# Mutants of a minibinder against a Bauldia phasin family protein

The starting design is a 64-residue minibinder that lays two helices, joined by a loop, against a largely helical phasin family protein from Bauldia.

Target sequence: MPSTPFEIPEQIREMADRTVEQARKAIGQYIDATQKAVADAEGSARTVRDSAADVGRQALAFVEDNVSASFDFAHRVLQARTVEEIAALQREFLTKQMASLSEQGKSLGEMAGRATSEAMSKIKK

Starting binder sequence: SELGLAKISFDNPIFALKLIIDEAKKHGYSDDHEFVKKLKELVINVEDEKEKVVDEIIEEEKNN

Folding the sequences together gives this model.
């Protein structure tokens, strides 16, 4: 059987794209507000800039990256015209996300390890 | 945490795909439509990958 092109009305693609973009904006605004609240708290308590806050800030930046990649993926899937295009997008996305997750987890683990070592240093004195 | 990042990394694309599915359903395209069927298959495949990754992280924690 030949690969069958998807036939969906352009109106549906446009409506779905708008819905996806509205969700991206809402999540982005929430992330931006959270990042600002964290930055404002750090600025107010100038001397309270510990390693736990650094880990949290980096984790939030990784969340932002993951949201962006997820909505880019959804946009590309929405533009797909064939089953083969979706299969290729699935493989590319899952491979990339697994690699990104591995690096993000490693980065956060190293930061958390440094934070623990610094805390133990202070206690042992 | 790595587990939390794993869940978010797969839950976000699942959510976005479900938005597309919901929009198609609003316009009268049922689960029988080829595009809707493939989107639902894609959601399942991403969910399956999420479970594999989560299980791997949990197993790694047991070995430490």

The binder's first helix follows a mostly nonpolar surface, from target L101 and L108, past F71 and F73, to I12. The connecting loop meets target P9 and I12, and the second helix runs from target F6 and I86 past Q90 to M98. All structures and outcomes here come from computation, and none has been measured in a laboratory. Each mutant is built on and compared with the current lead, which at first is the starting design.

## Y29A

Y29A removes the ring from a binder loop residue that rests against target P9 and I12. The change seems to hurt predicted binding severely. The mutant cannot be placed reliably on the target, so its contacts are unknown. A plausible reason is that alanine is too short to cover the proline and isoleucine as an aromatic ring does.

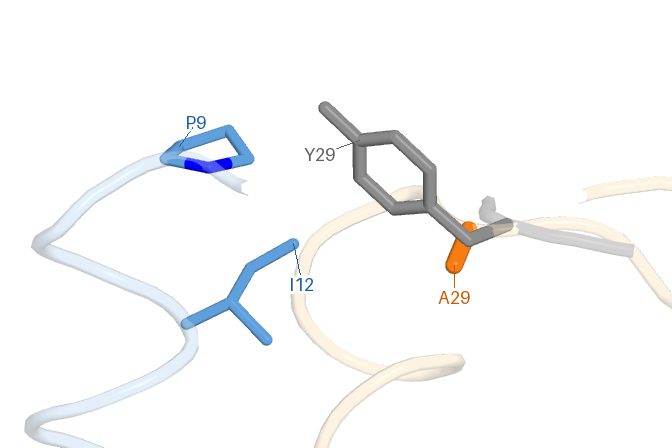
Y29A overlaid on the earlier design's pose, with the old side chain in gray, the new one in orange and target P9 and I12 in blue. Dashes in these pictures mark polar contacts in a single prediction; the description keeps to bonds found in a majority of the models.

## A16R and E23Y

Both mutations lie in the binder's first helix, where A16 touches target F71, and E23 contacts target M15 and A16 and hydrogen bonds to target T19. Together they likely make a far poorer binder than the current lead. No dependable bound arrangement emerges. Arginine may crowd a nonpolar site and tyrosine may forfeit the hydrogen bond, but their effects cannot be separated.

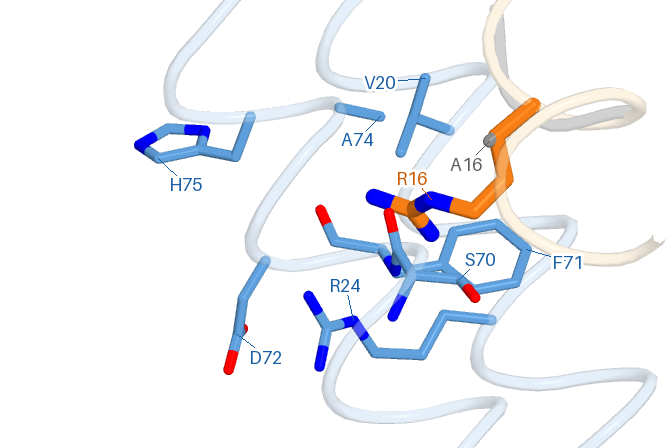
A16R overlaid on the earlier pose, among target residues including S70, F71 and A74.

## H27Y and F35E

Binder H27, in the first helix, touches target I12, while binder F35, in the second, sits among target F6, I8, L78 and I86. In short, H27Y with F35E likely means much worse binding. The modelled complex is too uncertain to interpret. Burying glutamate in a hydrophobic cluster is probably costly, although H27Y may also contribute.

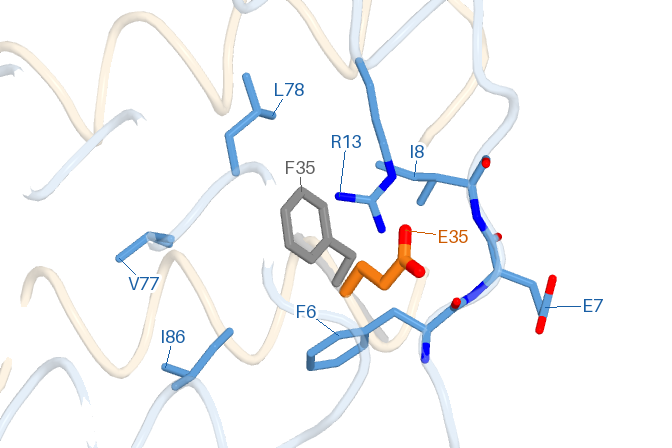
F35E overlaid on the earlier pose, among target residues including F6, I8, L78 and I86.

## K38A

K38A shortens a lysine in the binder's second helix that lies against target F6, V83 and I86. With the current lead as the baseline, it greatly raises predicted affinity, and this mutant becomes the lead. A38 retains only target F6, but binder H33 now reaches target I8, and binder L42 reaches target I86. Removing a long, charged side chain may let the surrounding nonpolar surfaces close together.

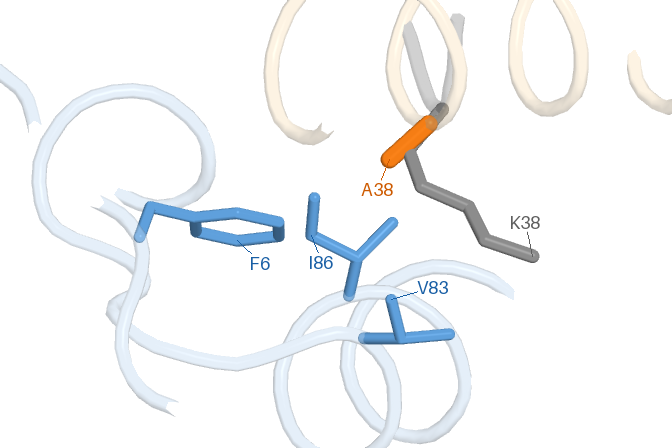
K38A with target F6, V83 and I86.

## L42K

L42K replaces a leucine in the binder's second helix that contacts target F73, V77, I86 and Q90. This form of the binder is predicted to grip the target far less tightly. It has no reliable placement on the target. The site is mainly hydrophobic, so lysine would probably shed water from its charged end with little compensation.

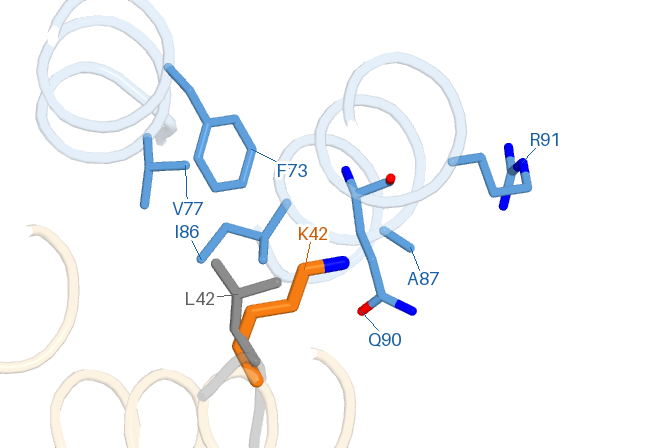
L42K overlaid on the earlier pose, among target residues including F73, V77, I86 and Q90.

## I8F

I8F enlarges a residue in the binder's first helix that touches target V63. Under this mutation, the interface is expected to be neither stronger nor weaker, and the lead is unchanged. F8 adds target V67, and binder N12 gains packing and a hydrogen bond with target S70. However, binder S9 loses its hydrogen bond to target N66, and binder P13 leaves target F73. The gains and losses may cancel.

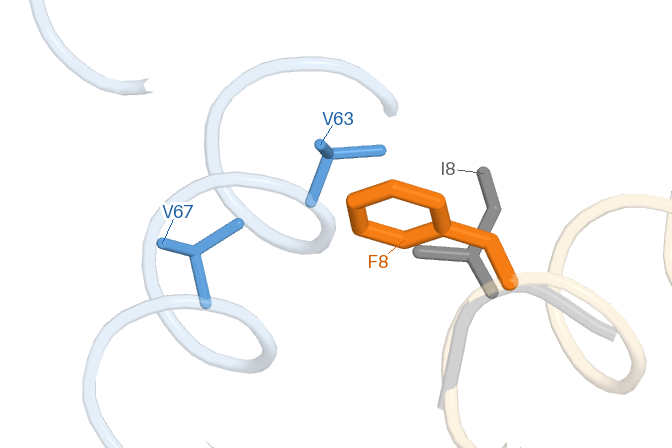
I8F with target V63 and V67.

## L19K

Binder L19 lies in the first helix against target T19 and V20. The L19K change seems to do substantial harm to predicted binding. Lysine only grazes target T19, although binder Y29 gains contact with target I8. The penalty may come more from bringing a charge near nonpolar surface than from losing the leucine's contacts.

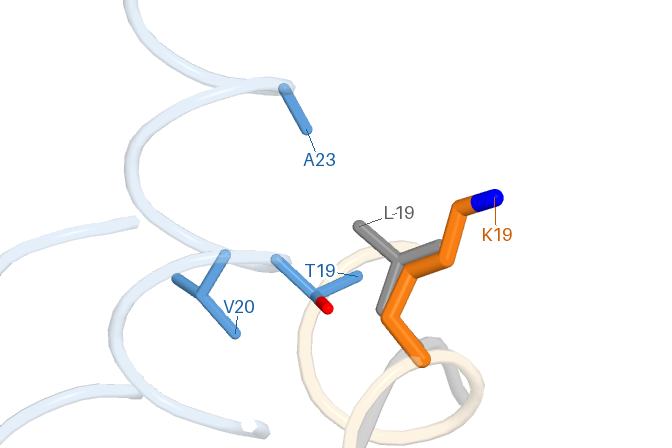
L19K with target T19, V20 and A23.

## E49N

Binder E49, in the second helix, rests on target L94 in the current lead. E49N likely yields a poorer binder. Asparagine keeps that contact and adds a hydrogen bond to target Q90, while binder L19 loses target V20. These contacts do not clearly explain the decline, but an added hydrogen bond evidently does not ensure a better prediction.

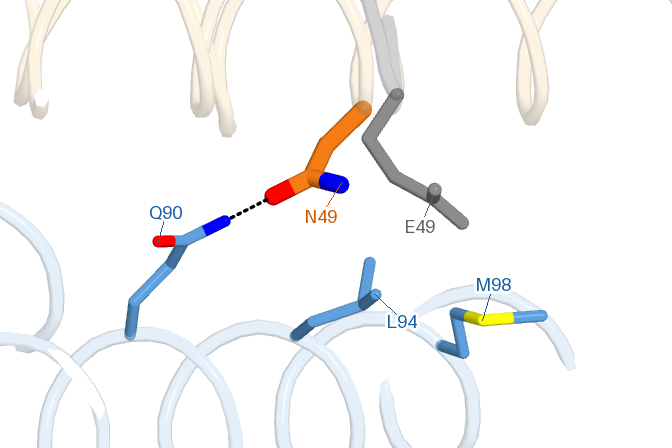
E49N with target Q90, L94 and M98.

## I20K and F35L

Binder I20, in the first helix, fits between target V20, A74 and L78, and binder F35 meets target F6, I8, L78 and I86. The verdict on I20K with F35L is likely much worse binding. No trustworthy complex results. A buried lysine is a plausible cause, but leucine may also underfill the space left by the ring, and neither mutation is tested alone.

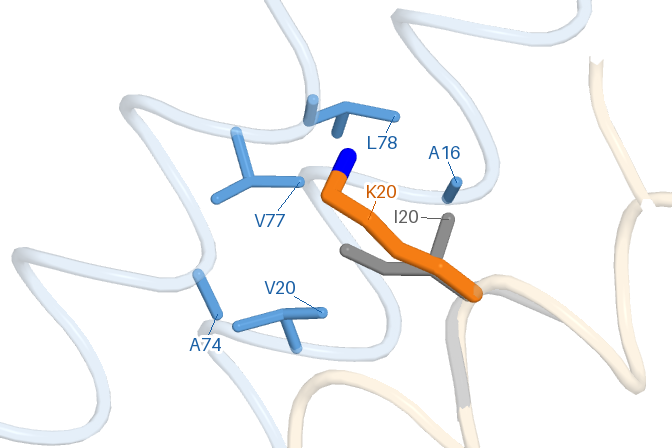
I20K overlaid on the earlier pose, with target A16, V20, A74, V77 and L78.

## A24L

A24L enlarges an alanine in the binder's first helix that only brushes target I12. Relative to the current lead, it raises predicted affinity, and it is carried forward with K38A. Leucine makes just marginal contact with target I8 and I12. Binder Y29 gains target I8, while binder L19 loses target T19 and V20. The extra bulk may help seat the neighboring loop, though the contacts alone leave the reason unclear.

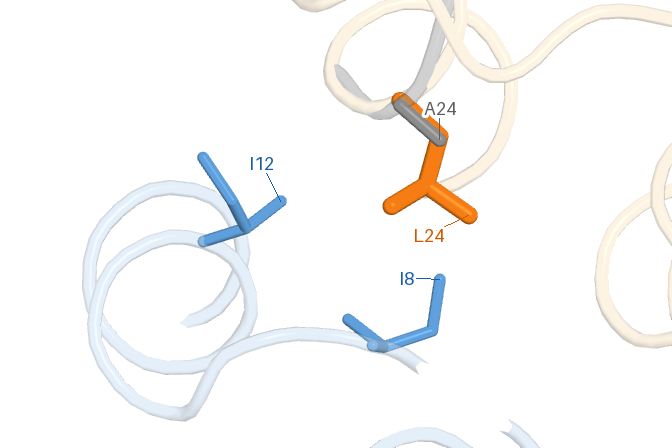
A24L with target I8 and I12.

## E2F and N12T

In the binder's first helix, E2 lies at the edge of contact with target L101, and N12 hydrogen bonds to target N66. The form carrying E2F and N12T is predicted to hold the target more tightly, and both mutations join the lead.

F2 lies against target L101 and G105, and T12 against target V67, S70 and F71. Binder L5 trades target L108 for V63, binder S9 trades a backbone hydrogen bond with target Q97 for contact with L101, and binder L17 loses target F73. Both new side chains are less polar and plausibly suit these surfaces better, but neither can be credited alone.

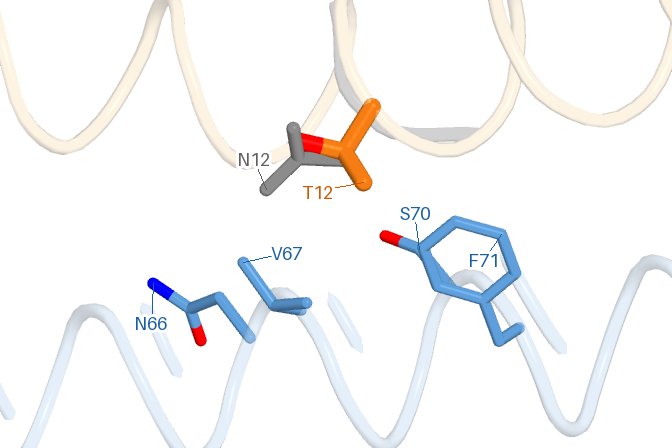
N12T with target N66, V67, S70 and F71.

## A16L and F35Q

Binder A16 touches target F71, and binder F35 occupies the cluster of target F6, I8, L78 and I86. Under A16L and F35Q, the interface is expected to weaken. L16 adds target S70 and A74, whereas Q35 keeps only target F6. Among other shifts, binder T12 loses target F71, binder I20 loses target A74, and binder H33 loses a hydrogen bond to the backbone of target E7. Glutamine may leave the cluster underfilled, and leucine may displace its neighbors.

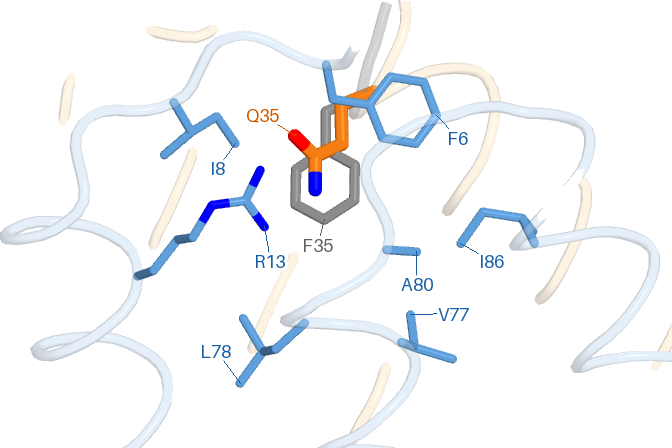
F35Q among target residues including F6, I8, L78 and I86.

## F15H

Binder F15, in the first helix, only skims target A23 and I27. The F15H change seems to do little to predicted binding and is not kept. Histidine makes no consistent target contact, while binder S9 gains contact with target N66. The position probably lies at the rim of the interface, where a more polar ring costs little.

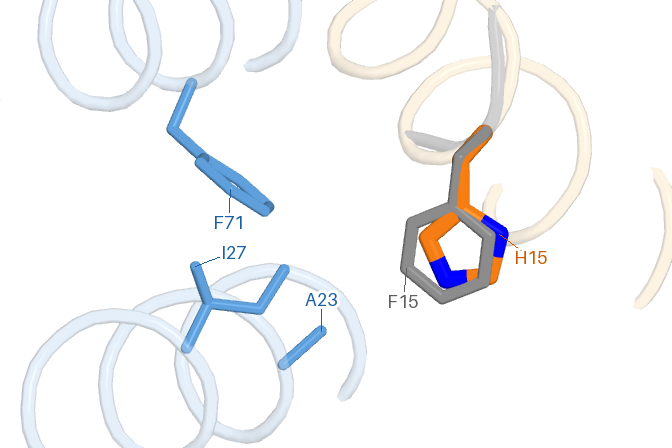
F15H with target A23, I27 and F71.

## Y29F

Y29F removes the hydroxyl from the binder loop tyrosine, which now covers target I8, P9 and I12. The mutant is likely on par with the current lead, which keeps tyrosine. Phenylalanine preserves the same contacts. Taken with the large loss for Y29A, this suggests that the ring matters and the hydroxyl is dispensable.

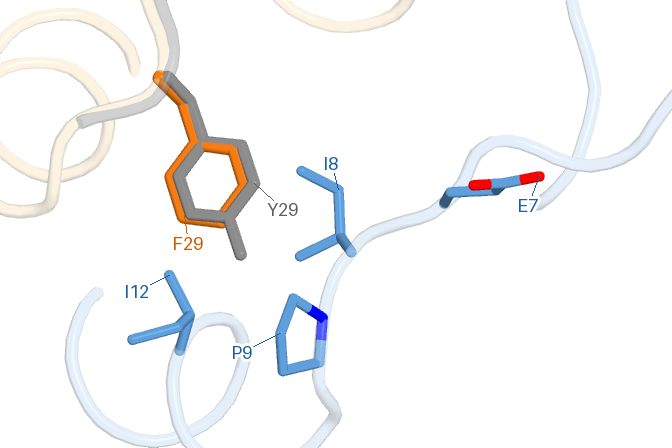
Y29F with target E7, I8, P9 and I12.

## F10P

Binder F10 extends from the first helix to target L94 and L101. In brief, F10P likely worsens binding. Proline has no persistent target contact, binder F2 loses target L101 and G105, and binder L5 loses target F62. Farther away, binder L17 and E49 regain target F73 and M98, respectively. Besides removing the ring, proline lacks a backbone amide hydrogen and may distort this end of the helix.

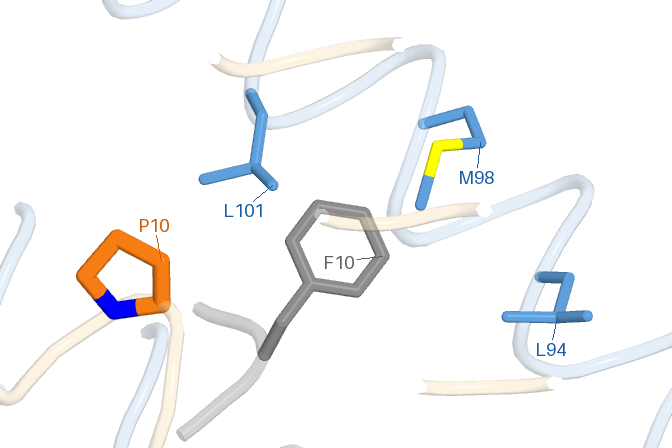
F10P with target L94, M98 and L101.

## F15W

F15W puts a larger ring where binder F15 lightly meets target A23 and I27. Against the current lead, predicted affinity stays near baseline, and the mutation is not retained. Tryptophan makes fuller contact with target A23 and I27 and reaches F71. Since histidine fares similarly, packing at this position appears to add little.

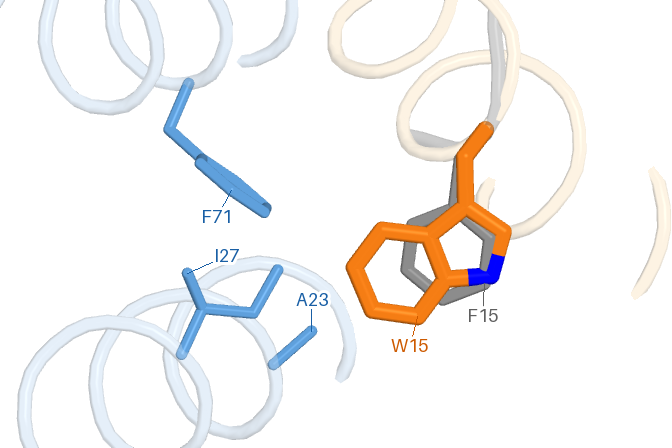
F15W with target A23, I27 and F71.

## A6M and L42Q

Binder A6, in the first helix, touches target L101, and binder L42 contacts target F73, V77, I86 and Q90. With A6M and L42Q, the binder is predicted to grip less tightly. M6 still meets target L101. Q42 keeps target I86 and forms hydrogen bonds with Q90 but loses F73 and V77. Binder L17 regains target F73, while the binder loop loses contact with target P9 and its hydrogen bond to E7. Lost hydrophobic packing at position 42 would agree with the L42K result, although A6M may share responsibility.

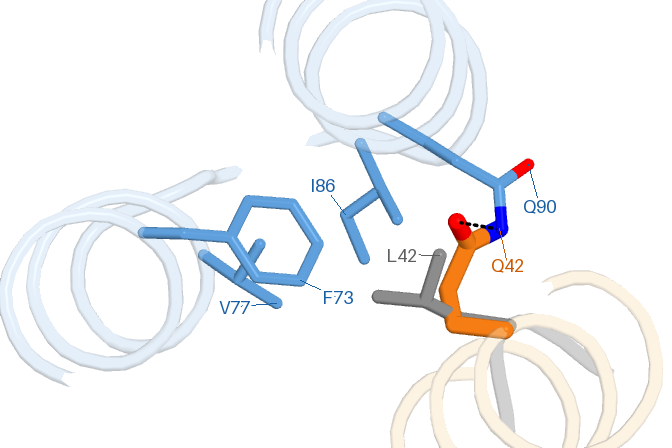
L42Q with target F73, V77, I86 and Q90.

## The design with E2F, N12T, A24L and K38A

The best design overall carries E2F, N12T, A24L and K38A. It is predicted to bind far better than the starting design, and its interface is modelled with confidence.

Final binder sequence: SFLGLAKISFDTPIFALKLIIDELKKHGYSDDHEFVKALKELVINVEDEKEKVVDEIIEEEKNN

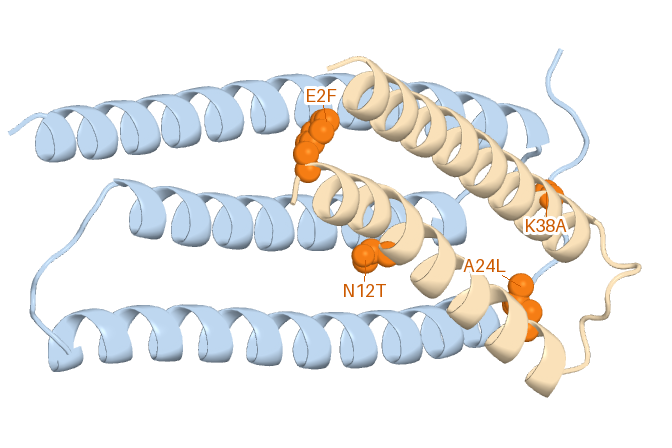
The whole final complex, with the target in pale blue, the binder in pale orange and the side chains that differ from the start as orange spheres.

The predictions favor a binder that keeps hydrophobic side chains against this target's extended nonpolar surface. Single mutations support an aromatic ring at binder position 29 over target I8, P9 and I12, leucine at 42 against target F73, V77 and I86, a small alanine at 38 beside target F6, and leucine at 24. Phenylalanine at binder position 10, against target L94 and L101, is preferred to proline.

Paired mutations give less direct support for binder F35 among target F6, I8, L78 and I86, binder I20 between target V20, A74 and L78, and the combination of binder F2 and T12. The best design also retains hydrogen bonds from binder E23, H33 and N45 to target T19, the E7 backbone and Q90, respectively, though their individual value is untested. Binder positions 8 and 15 tolerate the rings tried there without benefit.

The predictions disfavor lysine at binder positions 19, 38 and 42, alanine at 29, proline at 10 and asparagine at 49, and probably charged or polar residues at 20 and 35. Against this target, they favor preserving nonpolar packing over exchanging it for new hydrogen bonds.